Side-chain chemistry of a minibinder against a MarR-type protein

The target is a bacterial protein from the Terrabacteria group containing a MarR-type helix-turn-helix domain. Its site is largely helical, combining arginines with small and aliphatic side chains and adjoining loops.

Target sequence: MPDASPVLPPRSLPSTSSAPVSPDVDVDPAAVVPPAGGWPGDPALGRMVEAFRLLQVRHARLLAHESATRGLNVTDTRFLVHLGATDGHATTPKQAGDQLELSTGAMTSLLDRLERRGLVERRPNPGDRRSILVRSTPAGLAVARGVGDTWAAVFGAAIAPADRTAVASAFEAIGASLDGHHRAVTAR

Starting binder, 64 residues in two helices: GAEERAARLAELFRQAAEVQEEYGRVNDYNFDNRGEYGEADRVEAVRPLLERYDAIMDQIEALL

Predicted structure:
């Protein structure tokens, strides 16, 4: 998380930018605050949306603390978790940048940082010689697994084994609906 | 009303994102200069930022 002897302000840090924020939680405040009581005519839907908003906030806090215990930025942790869940634990910078919504420059900086820390390595891409492949090292996989173990513990404590398939299906349906909406809006 | 609540949430999310960006910069600085500072000093540098983040997130949760 996001973001030495630091009881002193970091005097040599670059000035903070007032550039638009790119948080892991990309929330439109006007879209997030329904009236108390939810949507008229469907209180259960309102409750679901309220629960989802709170879930997102609490998940962001989990990532912040998991990152802090490992000396990592939140974006670094998100990348390592993403990479650990990817087939072969490898991706191209373009694919990862698109999925994590990072600019080319931000992705380059992230990869330089993680490679310096020994958490990823860059390799020639055997499927496309014009691109590189970024792979997790064993240390990078250990980070992803540690965060994953925390998720498993949290989800496992909340959802009994008999209910987990139904919950997984509901998450998948919501995810597909979000993706379908995005495609419809951006195809215009 | 709802507009005031939405504006407050927007400001809190902006503040949380700013703290996360500052945390990232401090963490990068600490890593790049790790020979100059002990690990305990580096951890202590990010701790207040994480506490600020948590305080902001507490306020967000109270408004949700």
């Amino acid at each position: 998380m996001p973001d030495a002897s630091p009881v002193l302000p970091p005097r040599s840090l670059p000035s903070t930018s007032s550039a638009p924020v790119s948080p892991d939680v990309d929330v439109d405040p006007a879209a997030v605050v329904p009236p108390a009581g939810g949507w008229p005519g469907d209180p259960a839907l309102g409750r679901m949306v309220e629960a989802f908003r709170l879930l997102q906030v609490r998940h962001a806090r989990l990532l912040a603390h998991e990152s802090a215990t490992r000396g990592l930025n939140v974006t670094d942790t998100r990348f390592l978790v993403h990479l650990g869940a990817t087939d072969g634990h490898a991706t191209t910078p373009k694919q990862a940048g698109d999925q994590l919504e990072l600019s080319t420059g931000a992705m380059t900086s992230l990869l330089d940082r993680l490679e310096r820390r020994g958490l990823v390595e860059r390799r020639p891409n055997p499927g496309d010689r014009r691109s590189i492949l970024v792979r997790s090292t064993p240390a990078g996989l250990a980070v992803a697994r540690g965060v994953g173990d925390t998720w498993a513990a949290v989800f496992g404590a909340a959802i009994a084994p008999a209910d987990r398939t139904a919950v997984a299906s509901a998450f998948e349906a919501i995810g597909a609906s979000l993706d379908g909406h995005h495609r419809a809006v951006t195809a215009r | 009303g709802a507009e005031e609540r939405a504006a407050r949430l927007a400001e809190l999310f902006r503040q949380a994102a700013e703290v996360q960006e500052e945390y990232g910069r401090v963490n990068d600085y600490n890593f790049d200069n790790r020979g100059e500072y002990g690990e305990a000093d580096r951890v202590e540098a990010v701790r207040p930022l994480l506490e600020r983040y948590d305080a902001i997130m507490d306020q967000i949760e109270a408004l949700l």

All structures and outcomes here come from computation, and no affinity has been measured. Each variant is built on the incumbent, the best design so far, and compared with it. Mutations always refer to the binder.

Ala6Leu leaves the prediction essentially unchanged. Neither side chain has a steady target contact, so the added bulk apparently finds nothing to pack against. The starting design remains the incumbent.

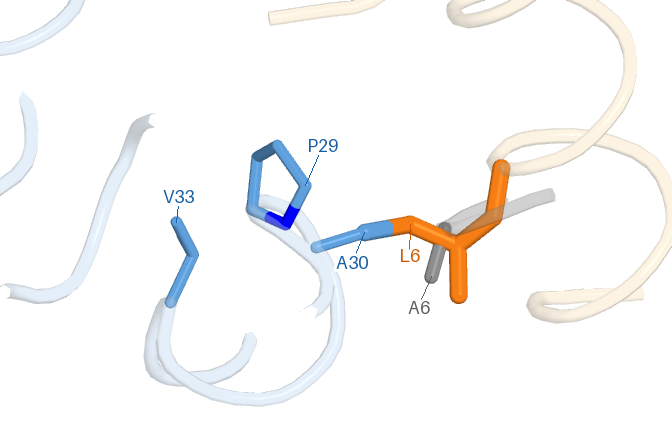
Ala6Leu with target Pro29, Ala30 and Val33; in close-ups the old side chain is gray, the new one orange and target residues blue. Here and below, any dashes link polar atoms that lie close in one sampled model; the discussion ignores those that don't recur across predictions.

Gln20Glu, Tyr23Met and Phe31Tyr together come out level and are not retained. Glu20, like the glutamine, only grazes the target. Met23 loses the tyrosine's hydrogen bond to the backbone of target Leu72, while Tyr31 gains one to the backbone of target Arg116. These changes may offset each other.

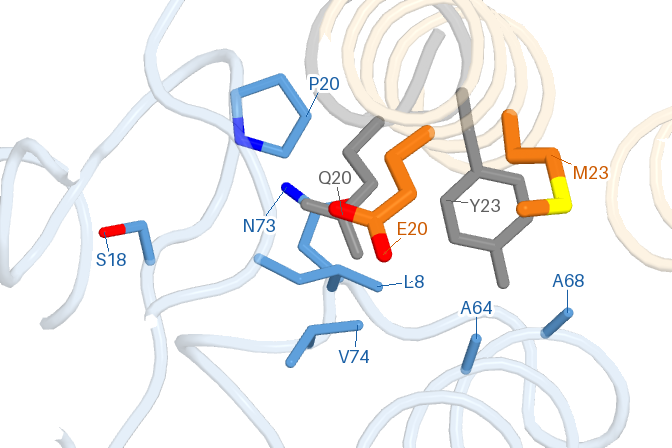
Gln20Glu and Tyr23Met with target Ala64, Ala68, Asn73 and Val74.

Gln20Leu is computed to be favorable and becomes the incumbent. Where glutamine merely brushed target Val74, leucine packs against it, plausibly because a nonpolar side chain better complements valine. The pose also shifts, moving binder Leu50 from target His65 to Ala68.

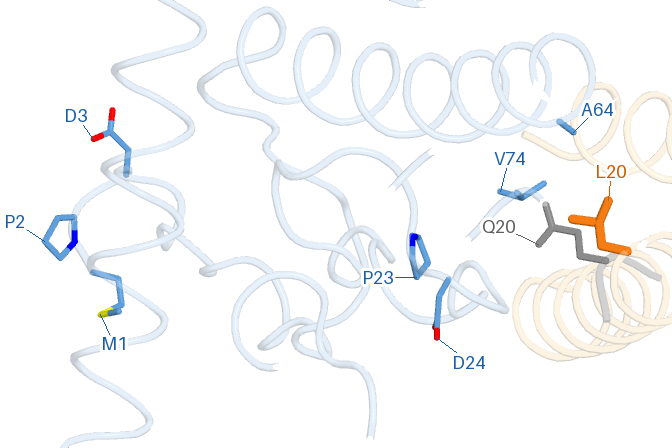
Gln20Leu with target Ala64 and Val74.

Tyr23Arg with Phe31Leu gives a large predicted loss, and the binder cannot be placed reliably. Tyr23 had packed on target Ala68 and hydrogen-bonded to the Leu72 backbone, while Phe31 lay against target Arg116 and Arg117. Removing both rings may deprive the first helix of support, though their contributions cannot be separated.

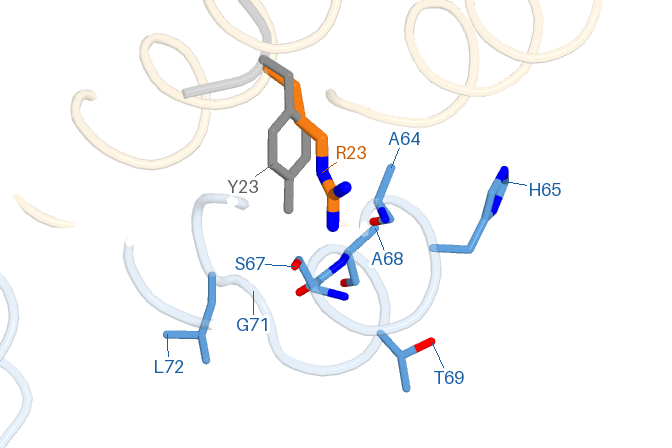
Tyr23Arg, overlaid on the incumbent's pose, with target Ala68, Gly71 and Leu72.

Leu9Arg, Asp58Asn and Glu61Leu come out far behind in the prediction. Binder Arg9 brings positive charge near target Arg53. Asn58 keeps only a hydrogen bond to target Arg61, and Leu61 preserves packing but forfeits the salt bridges to target Arg58 and Arg61. Poorer charge complementarity is the likely cause.

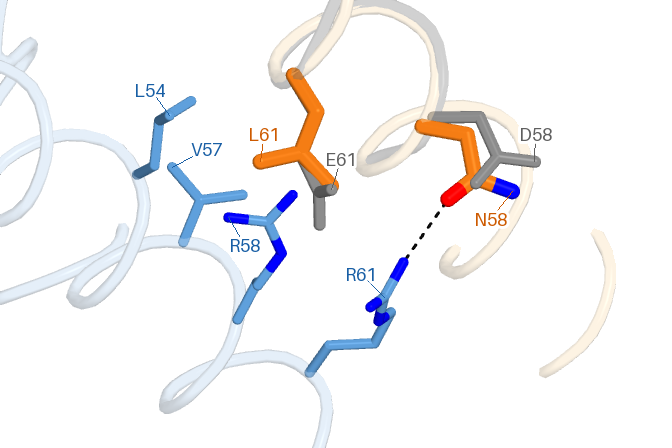
Glu61Leu and Asp58Asn with target Leu54, Val57, Arg58 and Arg61, the old binder overlaid on the new pose.

The pair Ala17Tyr and Leu20Val is computed to be strongly unfavorable. Tyr17 gains only a glancing contact with target Val21, and Val20 still packs on target Val74. Binder Met57 and Glu61 lose some packing as the pose shifts, but the local contacts do not explain so large a loss.

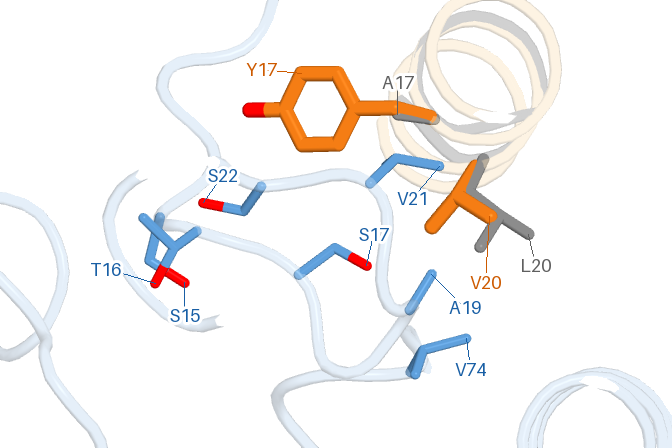
Ala17Tyr and Leu20Val with target Val21 and Val74, the old binder overlaid on the new pose.

Ala2Glu, Ala17Lys and Gly24Asp yield a predicted gain, and all three are carried forward. Glu2 makes no steady contact and Lys17 just reaches target Arg11. Asp24 packs on target Asn73, which glycine hardly touched. This is the clearest new contact, although no mutation can be credited individually.

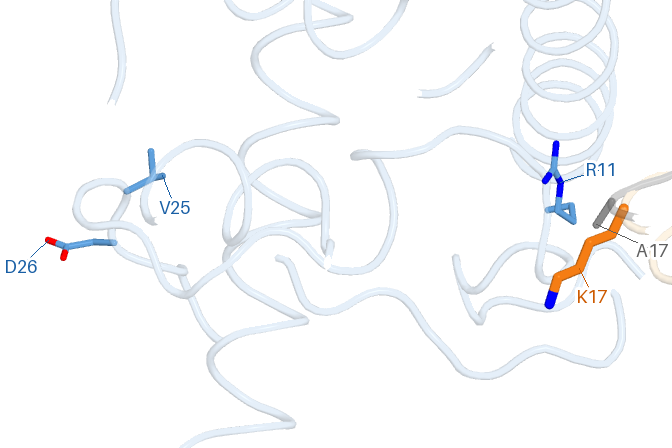
Ala17Lys with target Arg11, Val25 and Asp26.

With Glu61Arg and Leu64Met, the design falls far behind in the prediction. Met64 preserves the leucine's packing on target Arg53, Leu54 and Val57. The new arginine, however, sits close to target Arg58 and Arg61, where glutamate formed salt bridges. Attraction probably turns into repulsion.

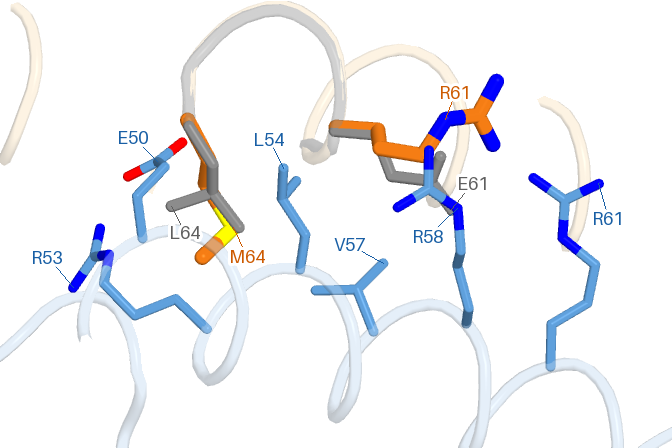
Glu61Arg and Leu64Met with target Arg53, Leu54, Val57, Arg58 and Arg61, the old binder overlaid on the new pose.

A large predicted loss follows Asn27Tyr, Asp28Arg and Leu64Trp, with no dependable binding arrangement. Asn27 had hydrogen-bonded to target Asn73 and the Gly71 backbone, Asp28 to Asn73, and Leu64 had packed around target Leu54. The bulkier replacements may not fit, and Arg28 would add positive charge near target arginines.

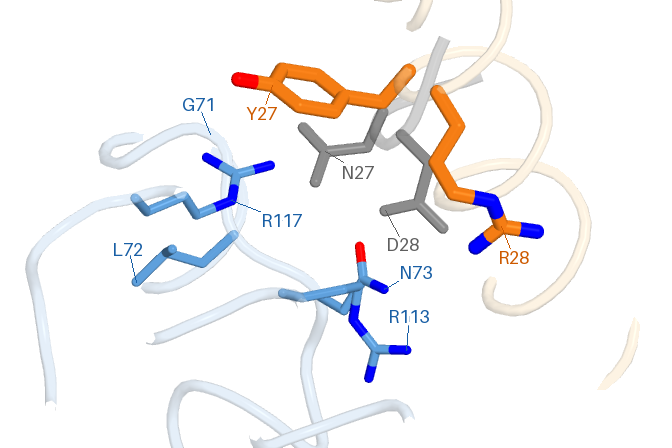
Asn27Tyr and Asp28Arg, overlaid on the incumbent's pose, with target Gly71, Asn73, Arg113 and Arg117.

Tyr53Leu, Asp54Ser and Asp58Phe are computed to be highly unfavorable, leaving the complex uncertain. All three original residues engaged target Arg61, the tyrosine by packing and the aspartates through salt bridges. Asp54 also hydrogen-bonded to target His65. Dismantling this cluster plausibly costs the second helix an anchor.

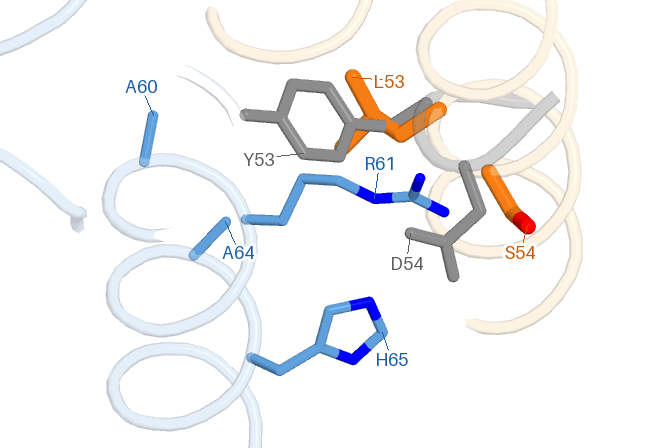
Asp54Ser and Tyr53Leu, overlaid on the incumbent's pose, with target Arg61, Ala64 and His65.

Val26Thr comes out behind in the prediction. Valine had no steady target contact, and threonine only skims target Leu8. The pose shifts, but the contacts offer no clear explanation.

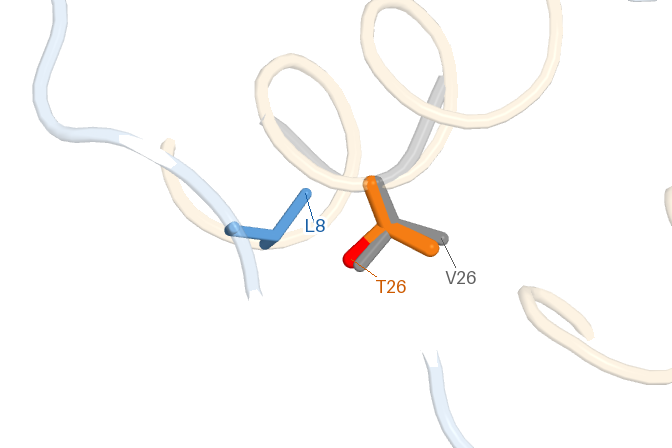
Val26Thr with target Leu8, the old binder overlaid on the new pose.

Combining Tyr23Phe, Asp32Tyr and Glu61Trp produces a large predicted loss and no credible placement. Phenylalanine lacks the hydroxyl available for bonding to the target Leu72 backbone. The other mutations remove carboxylates that paired with target Arg116, Arg58 and Arg61. Aromatic bulk seems a poor substitute for these polar interactions taken together.

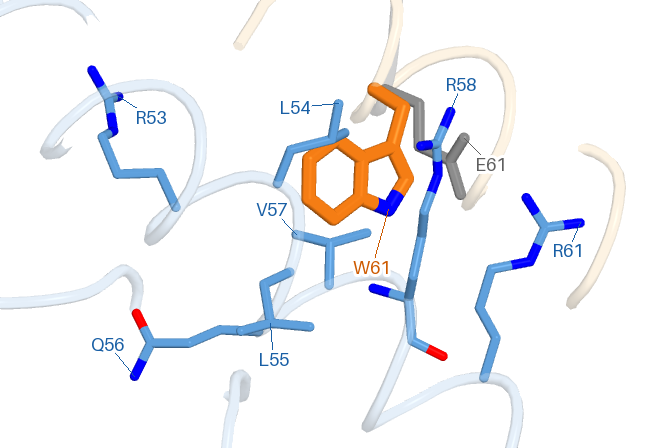
Glu61Trp, overlaid on the incumbent's pose, with target Leu54, Val57, Arg58 and Arg61.

Asp32Trp alone is computed to be unfavorable. The salt bridge to target Arg116 disappears, and tryptophan finds no steady partner. Binder Tyr29 gains packing on target Arg117, but Asn27 and Asp28 lose hydrogen bonds to the target loop. The aspartate may therefore help hold this end of the helix in position.

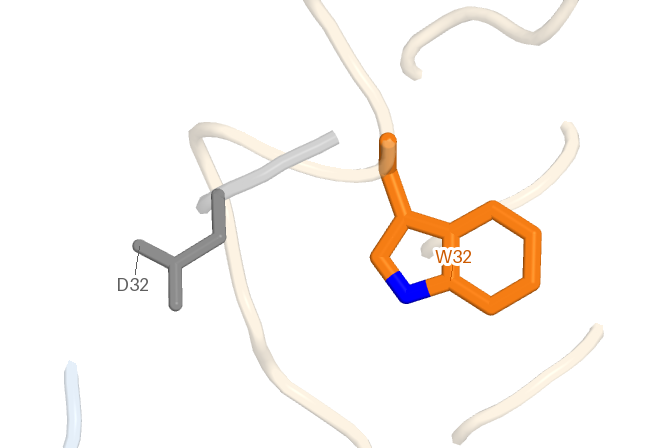
Asp32Trp, the old binder overlaid on the new pose, with no target residue close enough to draw.

Met57Glu with Ile60Met lands far behind in the prediction, without a trustworthy pose. Both original side chains packed on target Val57, and Met57 also on target Arg61. Despite the nearby arginines, a carboxylate may be poorly tolerated against valine, although the change at position 60 could also contribute.

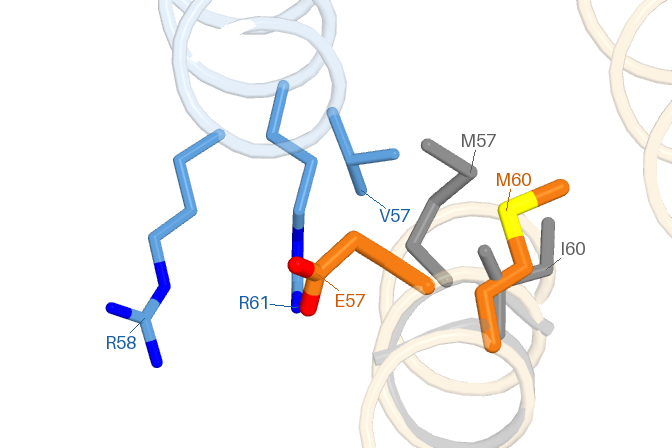
Met57Glu and Ile60Met, overlaid on the incumbent's pose, with target Val57, Arg58 and Arg61.

For Phe13Leu, Leu20Asp and Glu61Asp, the predicted loss is again large and the docking unresolved. Phe13 had packed on target Val57, while Leu20 lightly touched target Ala64 in this incumbent. Asp61 keeps the negative charge but may be too short to reproduce glutamate's packing and salt bridges. Any of the three could be responsible.

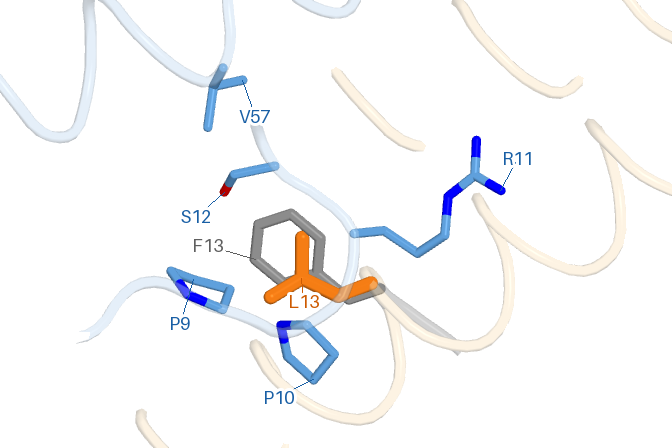
Phe13Leu, overlaid on the incumbent's pose, with target Arg11, Ser12 and Val57.

Asp28Glu with Asn30His comes out ahead in the prediction, and both are retained. Position 30 has no steady contact before or after. Position 28 trades its hydrogen bond to target Asn73 for packing on target Arg113 and salt bridges to Arg116 and Arg117, suggesting that the longer side chain reaches this basic cluster better. Binder Tyr23 also gains hydrogen bonds to the backbone of target Ser67 and Ala68. Neither mutation is tested alone.

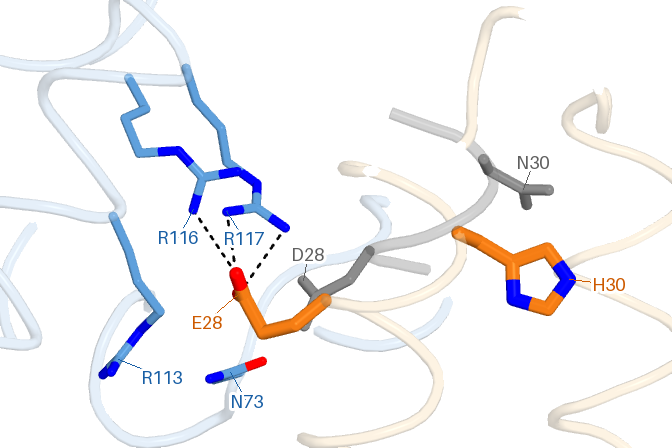
Asp28Glu and Asn30His with target Asn73, Arg113, Arg116 and Arg117.

This variant is the best overall, carrying Ala2Glu, Ala17Lys, Gln20Leu, Gly24Asp, Asp28Glu and Asn30His. It comes out far ahead of the starting design in the prediction, with a confidently modelled interface.

Final binder: GEEERAARLAELFRQAKEVLEEYDRVNEYHFDNRGEYGEADRVEAVRPLLERYDAIMDQIEALL

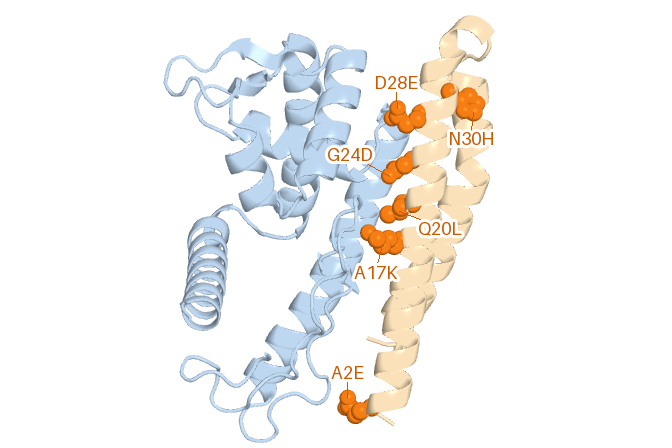
The final complex, with the target pale blue, the binder pale orange and side chains that differ from the start as orange spheres.

The predictions favor a binder that brings acidic side chains to both of the target's arginine clusters. Binder Asp54, Asp58 and Glu61 meet the cluster of target Arg58 and Arg61, while binder Glu28 and Asp32 meet that of Arg116 and Arg117. Nonpolar packing accompanies these charges: binder Phe13, Met57, Ile60 and Leu64 surround target Val57, and the rings of Tyr53 and Phe31 rest against arginines. Leucine is preferred to glutamine at binder position 20, near target Ala64 and Val74. Around the target loop from Gly71 to Asn73, the favored design has hydrogen-bonding groups at Tyr23 and Asn27, with Asp24 packed alongside.

The predictions discourage removing the paired carboxylates, placing positive charge opposite the arginines, burying charge against target Val57 and exchanging polar contacts for aromatic bulk. Most of this guidance rests on combined mutations, so it is firmer for each patch than for any single residue.